# Fitting a minibinder to a nucleotidyltransferase domain

The surface this binder covers is one face of a helix, with a neighbouring strand and loop, on a nucleotidyltransferase domain-containing protein from Gemmatimonadota. It mixes arginines and acidic residues with leucines and a glycine. The binder is a 63-residue design with three helices.

Target sequence: MEAVGTGGRRNVTASAPITGIEDRLLEKLTGVFFAYSDLDSVILFGSRATGTASPRSDIDLATRGILSRRRLGRLKLDLEDLDIPQRCDVVALEKVRHEPLKRHIKAVGVTIYRRARVRDRETGQR

Starting binder: NEELERIVEAMLEYVRSPEYRRRRRELRRLARERGMAREVRRFLLNIYEIEMELEDILEELRQ

In silico complex, binder last:
Amino acid sequence: MEAVGTGGRRNVTASAPITGIEDRLLEKLTGVFFAYSDLDSVILFGSRATGTASPRSDIDLATRGILSRRRLGRLKLDLEDLDIPQRCDVVALEKVRHEPLKRHIKAVGVTIYRRARVRDRETGQR
Amino acid sequence: NEELERIVEAMLEYVRSPEYRRRRRELRRLARERGMAREVRRFLLNIYEIEMELEDILEELRQ
Repeated sequence: MEAVGTGGRRNVTASAPITGIEDRLLEKLTGVFFAYSDLDSVILFGSRATGTASPRSDIDLATRGILSRRRLGRLKLDLEDLDIPQRCDVVALEKVRHEPLKRHIKAVGVTIYRRARVRDRETGQR
Repeated sequence: NEELERIVEAMLEYVRSPEYRRRRRELRRLARERGMAREVRRFLLNIYEIEMELEDILEELRQ
């Protein structure tokens, strides 16, 4: 099931942000996310974040950064094109107004993707 | 209006249903095989935008 999960190698980095999603599945998801320069991060929530998921459970994702409906729709279609049996449900975190959902994501959400950003003021030109 | 809210909820439930999503995937697969992937992708992007507008309408009805 999970390869790196919260498990075996946490003794070194203490990082276990990815639970409920096996490494192969995460690699496929990340391959899509990487193509979106306006995608700052993706947060897993729902049953896979709480540990109550089955293998067939939906993958509930909250995005940060993508503000355009058209861009979010494109992300949804790209995820739908993945050769995986699970359904991805995507919401833009910035647009969630339902307080119980916001509270749920904050309480159980696990960041599974974060766009790397480097501030190169001291190493590069400006 | 509770009845209008219920109808919009039912519409959203349908577009999110496993049956509709399976047909959407099938349409995209066939479009790729037929060399129409770009056209069908553009159409489905418009459908997702409409879905998000329905979500906004539902939120307004619940206020």

All structures and effects described here are computed from a model of the complex, and none has been measured. Each variant is compared with the working design, the best one so far. Substitutions are always in the binder, and every residue numbered above 63 belongs to the target.

## Along the binder's helices

What does R16F + R28T do? In helix 1, R16 has a hydrogen bond involving backbone with target R87. In helix 2, R28 lies against L77, hydrogen-bonds to its backbone and forms a salt bridge with D81.

Prediction: The pair is expected to reduce affinity and is set aside. The model cannot place this variant reliably. Threonine may be too short to replace R28, and it has no charge, though R16F could also contribute.

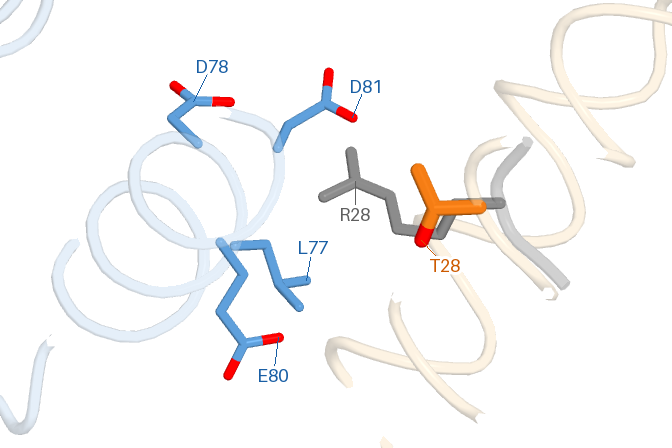
R28T near target L77, D78, E80 and D81, with the old side chain gray, the new one orange and target residues blue. The close-ups each come from a single predicted structure, whose polar contacts are dashed; the text follows the consensus of the predictions, so the two can differ.

How does Y48F + E59F fare in helix 3? Y48 rests on target G73, K76 and L77, while E59 touches R97 in the loop.

Prediction: This variant is expected to enhance affinity and becomes the working design. Both phenylalanines keep their predecessors' partners, and binder D56 gains a salt bridge with R97. A ring without a hydroxyl may suit the nonpolar patch around G73, and an aromatic face can lie along an arginine, but either substitution could account for the gain.

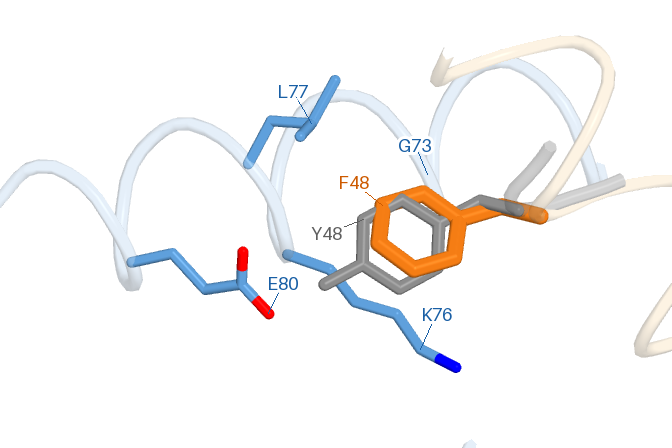
Y48F beside target G73, K76, L77 and E80.

## Facing the target's arginines

What follows from P18F + D56Y? P18, in helix 2, only grazes target R87. D56, in helix 3, forms salt bridges with R69 and R97.

Prediction: A large reduction in affinity is expected, so neither is kept. No dependable binding arrangement emerges. Tyrosine removes a negative charge from between arginines, a plausible cause, although replacing proline could also alter helix 2.

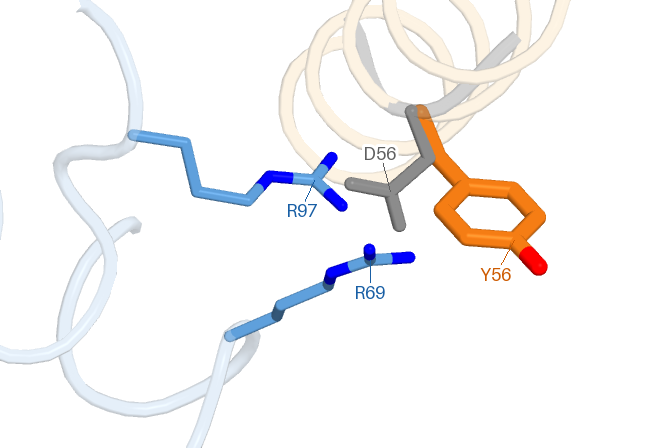
D56Y near target R69 and R97, with the variant overlaid on the earlier design's pose.

What about R25N + E49Y? R25, in helix 2, hydrogen-bonds to the backbone of target E80 and L82. E49, in helix 3, lies against R69 and R70 and pairs its charge with R70.

Prediction: These substitutions are expected to reduce affinity sharply and are dropped. The complex is too uncertain for contacts to be read. Asparagine has less reach than arginine, and tyrosine cannot form the salt bridge, so either loss may matter.

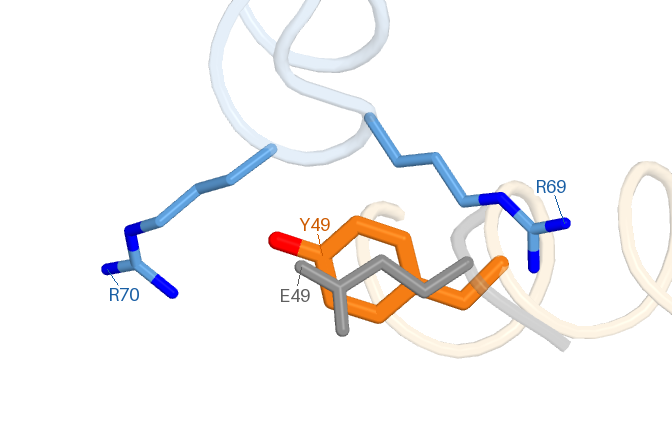
E49Y beside target R69 and R70.

How does R21E + E49H compare? R21, in helix 2, sits near the like-charged target R87 and forms a salt bridge with D89. E49 pairs with R70 and touches R69.

Prediction: Affinity is expected to fall, and the working design stands. The binder's position is unresolved. Glutamate at 21 could attract R87 but repel D89, while a mostly neutral histidine probably makes a poorer partner for R70.

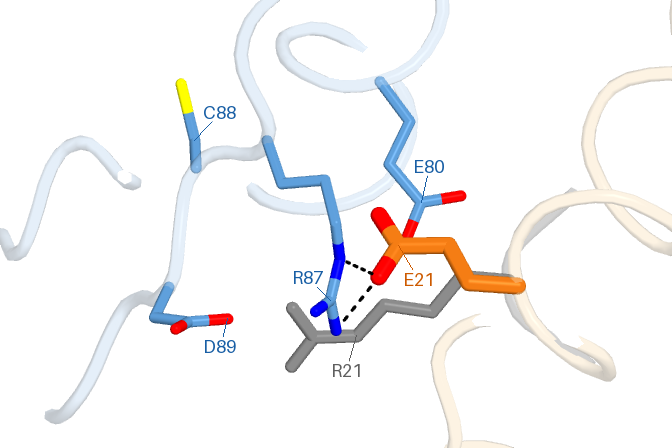
R21E among target E80, R87, C88 and D89.

What happens with R16Q + E60D? In the working design, neither R16 nor E60, near the end of helix 3, holds a steady contact with the target.

Prediction: The pair is expected to enhance affinity, and both are carried forward. Q16 has no lasting contact either, but D60 forms a salt bridge with R97, and binder R25 settles against E80. The shorter acid may position its charge better, though its effect is not separated from that of R16Q.

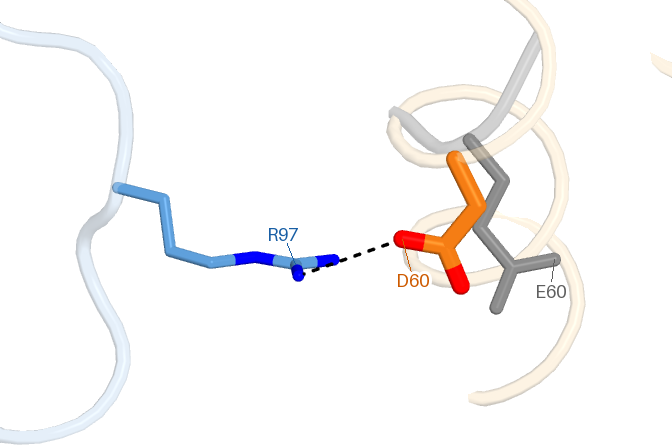
E60D beside target R97.

Where does E53K + F59I lead? Both sit in helix 3, E53 against target R69 and F59 against R97 and H98.

Prediction: This variant is expected to reduce affinity greatly and is discarded. It has no trustworthy docked structure. Lysine brings a positive charge toward R69 and isoleucine removes the flat ring beside R97, and either could be responsible.

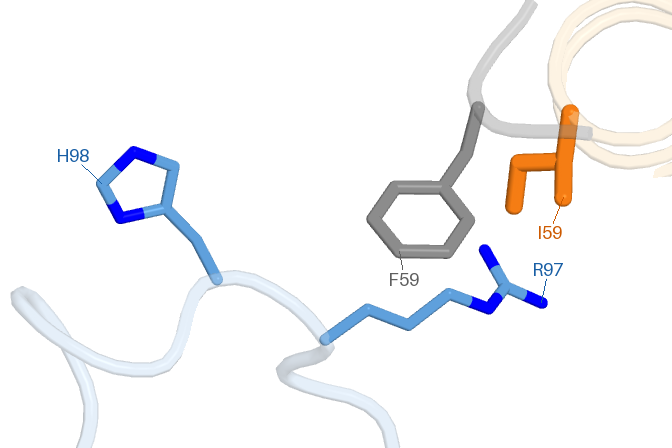
F59I near target R97 and H98.

What is the effect of E49W + D60Y? E49 touches target R69 and forms a salt bridge with R70, while D60 forms one with R97.

Prediction: Much lower affinity is expected, and the working design is unchanged. The model finds no convincing fit. Aromatic rings can stack on arginines, but here they probably fail to make up for the lost negative charges.

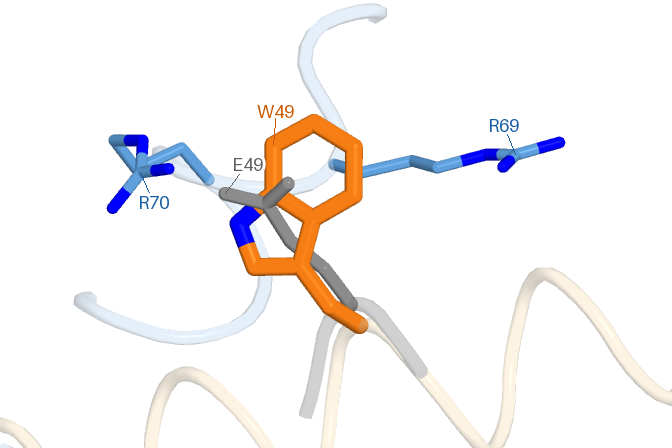
E49W beside target R69 and R70.

## Across the target helix

What does R24Q + R32K bring? These helix 2 arginines form salt bridges, R24 with target E80 and R32 with D81.

Prediction: The combination is expected to reduce affinity and is not retained. Q24 hardly reaches E80, and K32 has no stable partner. Binder R28 leaves L77 and pairs with E80, R25 loses its packing on E80, and R41 picks up L77 and D81. This rearrangement apparently does not compensate for the original salt bridges.

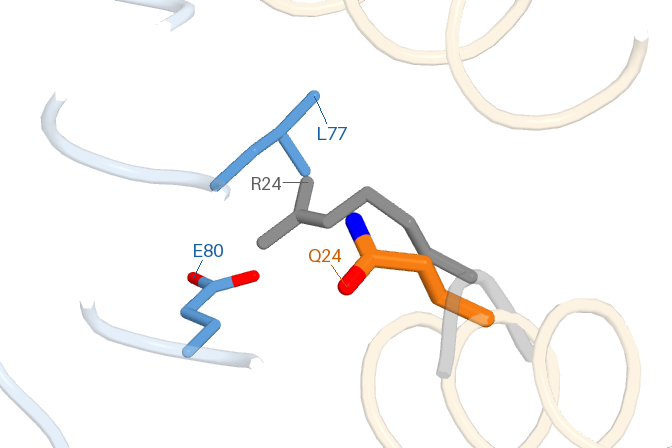
R24Q near target L77 and E80.

How do the helix 3 neighbours respond to L45I + N46G? L45 lies across target R70, G73, R74 and L77, and N46 hydrogen-bonds to R70.

Prediction: Enhanced affinity is expected, making this the working design. I45 keeps R70, G73 and R74 but gives up L77, G46 has no steady contact, and binder R28 now also leans on D81. These contacts do not readily explain the gain, though they suggest that the N46 hydrogen bond is dispensable.

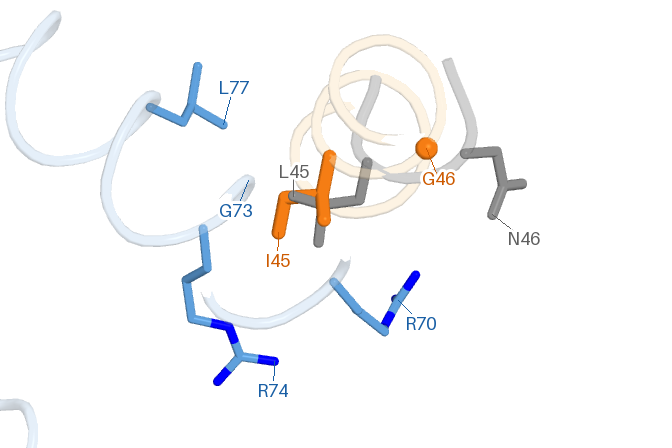
L45I + N46G facing target R70, G73, R74 and L77.

What does R28K do alone? R28 rests on target L77 and D81, hydrogen-bonds to the L77 backbone and forms a salt bridge with D81.

Prediction: This substitution is expected to enhance affinity and joins the working design. K28 loses the hydrogen bond but stays against L77 and pairs with both E80 and D81. Its hydrocarbon stem seems to cover the leucine while its charged tip reaches between the acids, which the threonine tried earlier could not do.

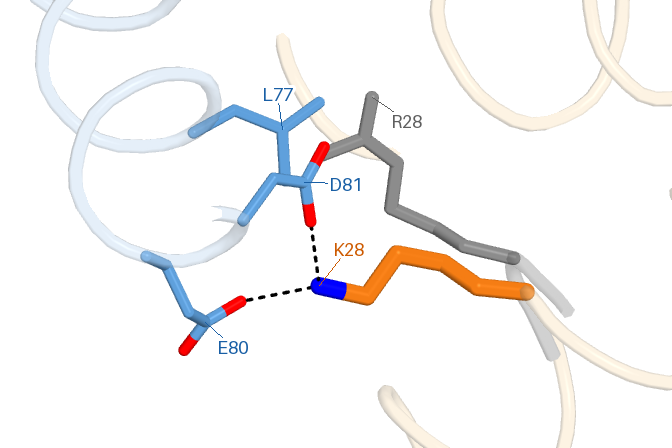
R28K beside target L77, E80 and D81.

What comes of R42D + I47A in helix 3? R42 lies close to target R70, another positive charge, and I47 has no steady target contact.

Prediction: Affinity is expected to stay about the same, so the working design remains. D42 forms a salt bridge with R70, while binder K28 loses its packing on L77. The changes may offset each other, or an exposed salt bridge may simply add little.

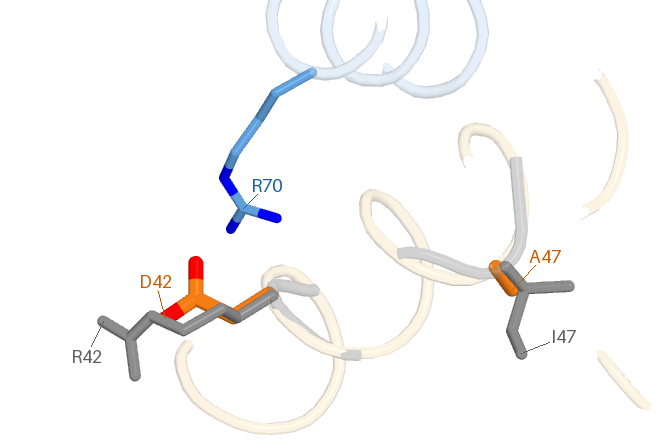
R42D + I47A, shown with target R70.

How does I45G + F48Y turn out? I45 covers target R70, G73 and R74, and F48 covers G73, K76 and L77.

Prediction: The pair is expected to reduce affinity substantially and is left behind. Y48 keeps the same partners, but G45 merely brushes L77, and binder K28 comes off that leucine. Salt bridges appear from binder R41 to D81 and from E53 to R69. They probably cannot replace the packing lost at 45, although the added hydroxyl may share the blame.

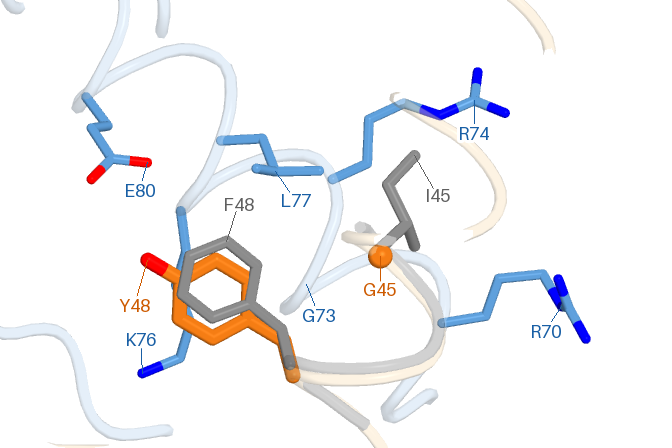
I45G + F48Y facing target R70, G73, R74, K76, L77 and E80.

## From the periphery to the contact face

What does E13R + R62E change? E13, in helix 1, and R62, at the tip of helix 3, both lack steady contact with the target.

Prediction: No appreciable change in affinity is expected, and the pair is not adopted. Neither new residue engages the target, which probably explains the indifference. Elsewhere, binder K28 loses contact with L77, and R42 is no longer close to R70.

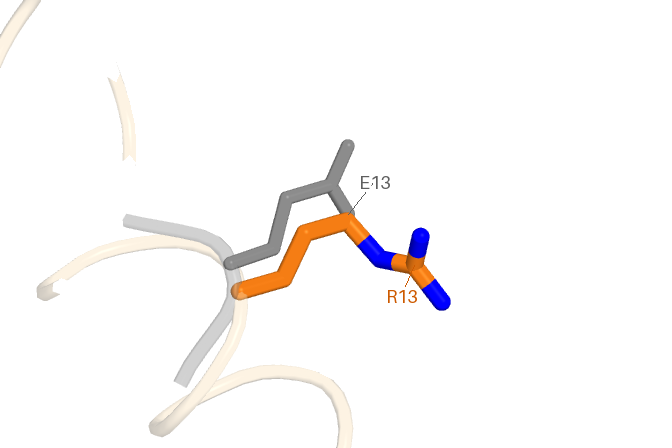
E13R, with no target residue near enough to draw.

What about F48Y + F59L? F48 lies on target G73, K76 and L77, and F59 lies on R97.

Prediction: This variant is expected to reduce affinity, so both phenylalanines stay. Y48 keeps its packing and adds a hydrogen bond to E80, and L59 still touches R97. Binder R24 also packs against E80, and E53 pairs with R69. The added contacts do not explain the decline. The hydroxyl may be costly to strip of water, or leucine may cover R97 less well than a ring.

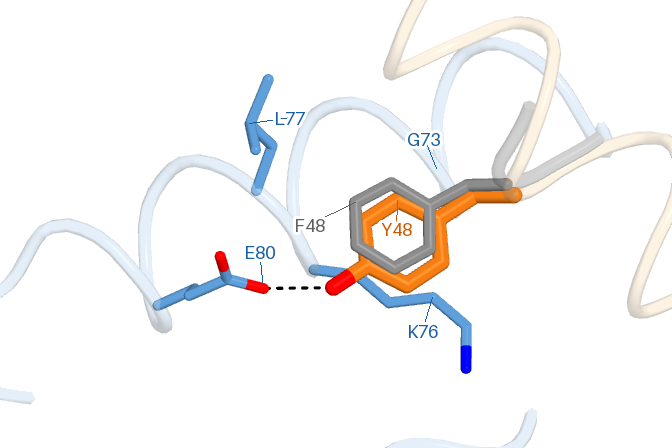
F48Y beside target G73, K76, L77 and E80.

What results from D56M + D60W? D56 forms salt bridges with target R69 and R97, plus a hydrogen bond involving backbone with R97. D60 also pairs with R97.

Prediction: A steep drop in affinity is expected, and both aspartates are retained. The model cannot settle on a bound structure. As with the earlier tyrosines at these positions, uncharged bulk seems a poor substitute for acids facing arginines.

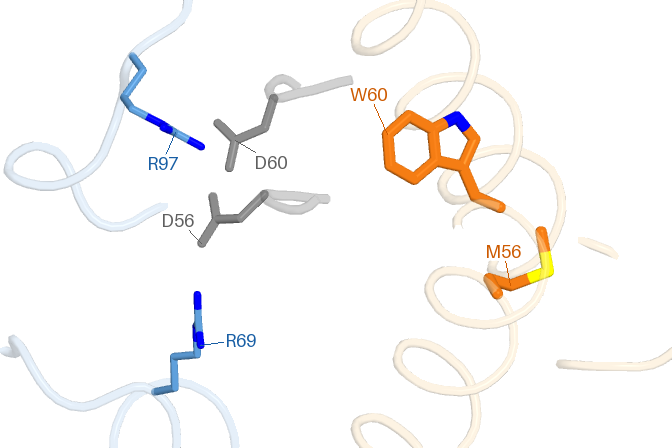
D56M + D60W near target R69 and R97, with the variant superimposed on the earlier design's pose.

How does R21K + E49Q perform? R21 rests against target R87 despite their like charges. E49 touches R69 and R70 and forms a salt bridge with R70.

Prediction: The pair is expected to reduce affinity and is not carried forward. K21 stays near R87 without packing on it, and Q49 keeps its neighbours but loses the salt bridge. Binder K28 also leaves L77, and R42 moves away from R70. Every replacement of E49 has accompanied a predicted decline, suggesting that its charge matters, although none was tested alone.

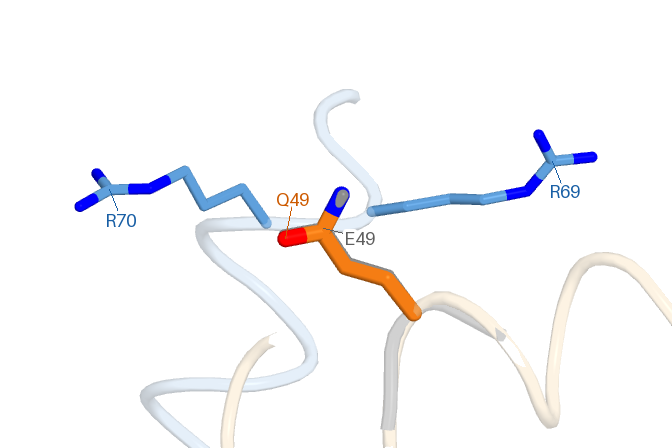
E49Q beside target R69 and R70.

## The whole interface

The best design carries R16Q + R28K + L45I + N46G + Y48F + E59F + E60D. Its interface is modelled with confidence, and it is expected to bind much more strongly than the starting design.

Final binder: NEELERIVEAMLEYVQSPEYRRRRRELKRLARERGMAREVRRFLIGIFEIEMELEDILFDLRQ

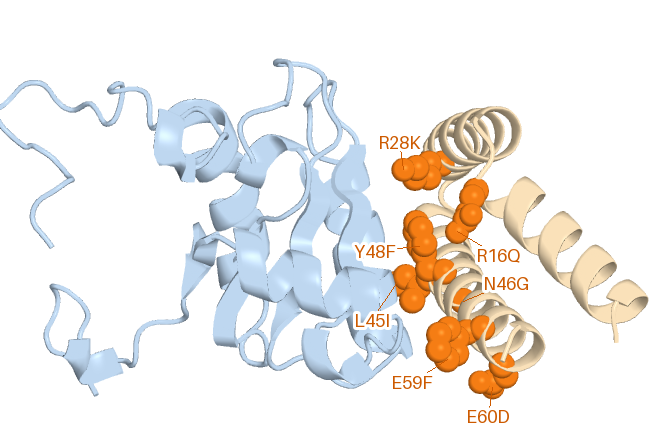
The whole final complex, with the target pale blue, the binder pale orange and side chains that differ from the start as orange spheres.

The predictions favor a nonpolar centre on helix 3, with L44, I45, F48 and M52 covering the target helix around L72, G73, K76 and L77. Branched bulk at 45 and phenylalanine at 48 appear to suit it.

Further along helix 3, they favor acids facing the target's arginines: E49 for R70, E53 beside R69, D56 for R69 and R97, and D60 for R97, with the F59 ring alongside. Opposite the target's acids they favor long, positive side chains: R24 for E80, K28 for E80 and D81, and R41 for D78. R21 rests on R87 at the edge.

The predictions argue against neutralizing or reversing those charges, stripping the side chain from 45, restoring tyrosine at 48 or trading the ring at 59 for an aliphatic group. Only R28K was tested alone, so the other preferences are inferred from paired substitutions and modelled contacts.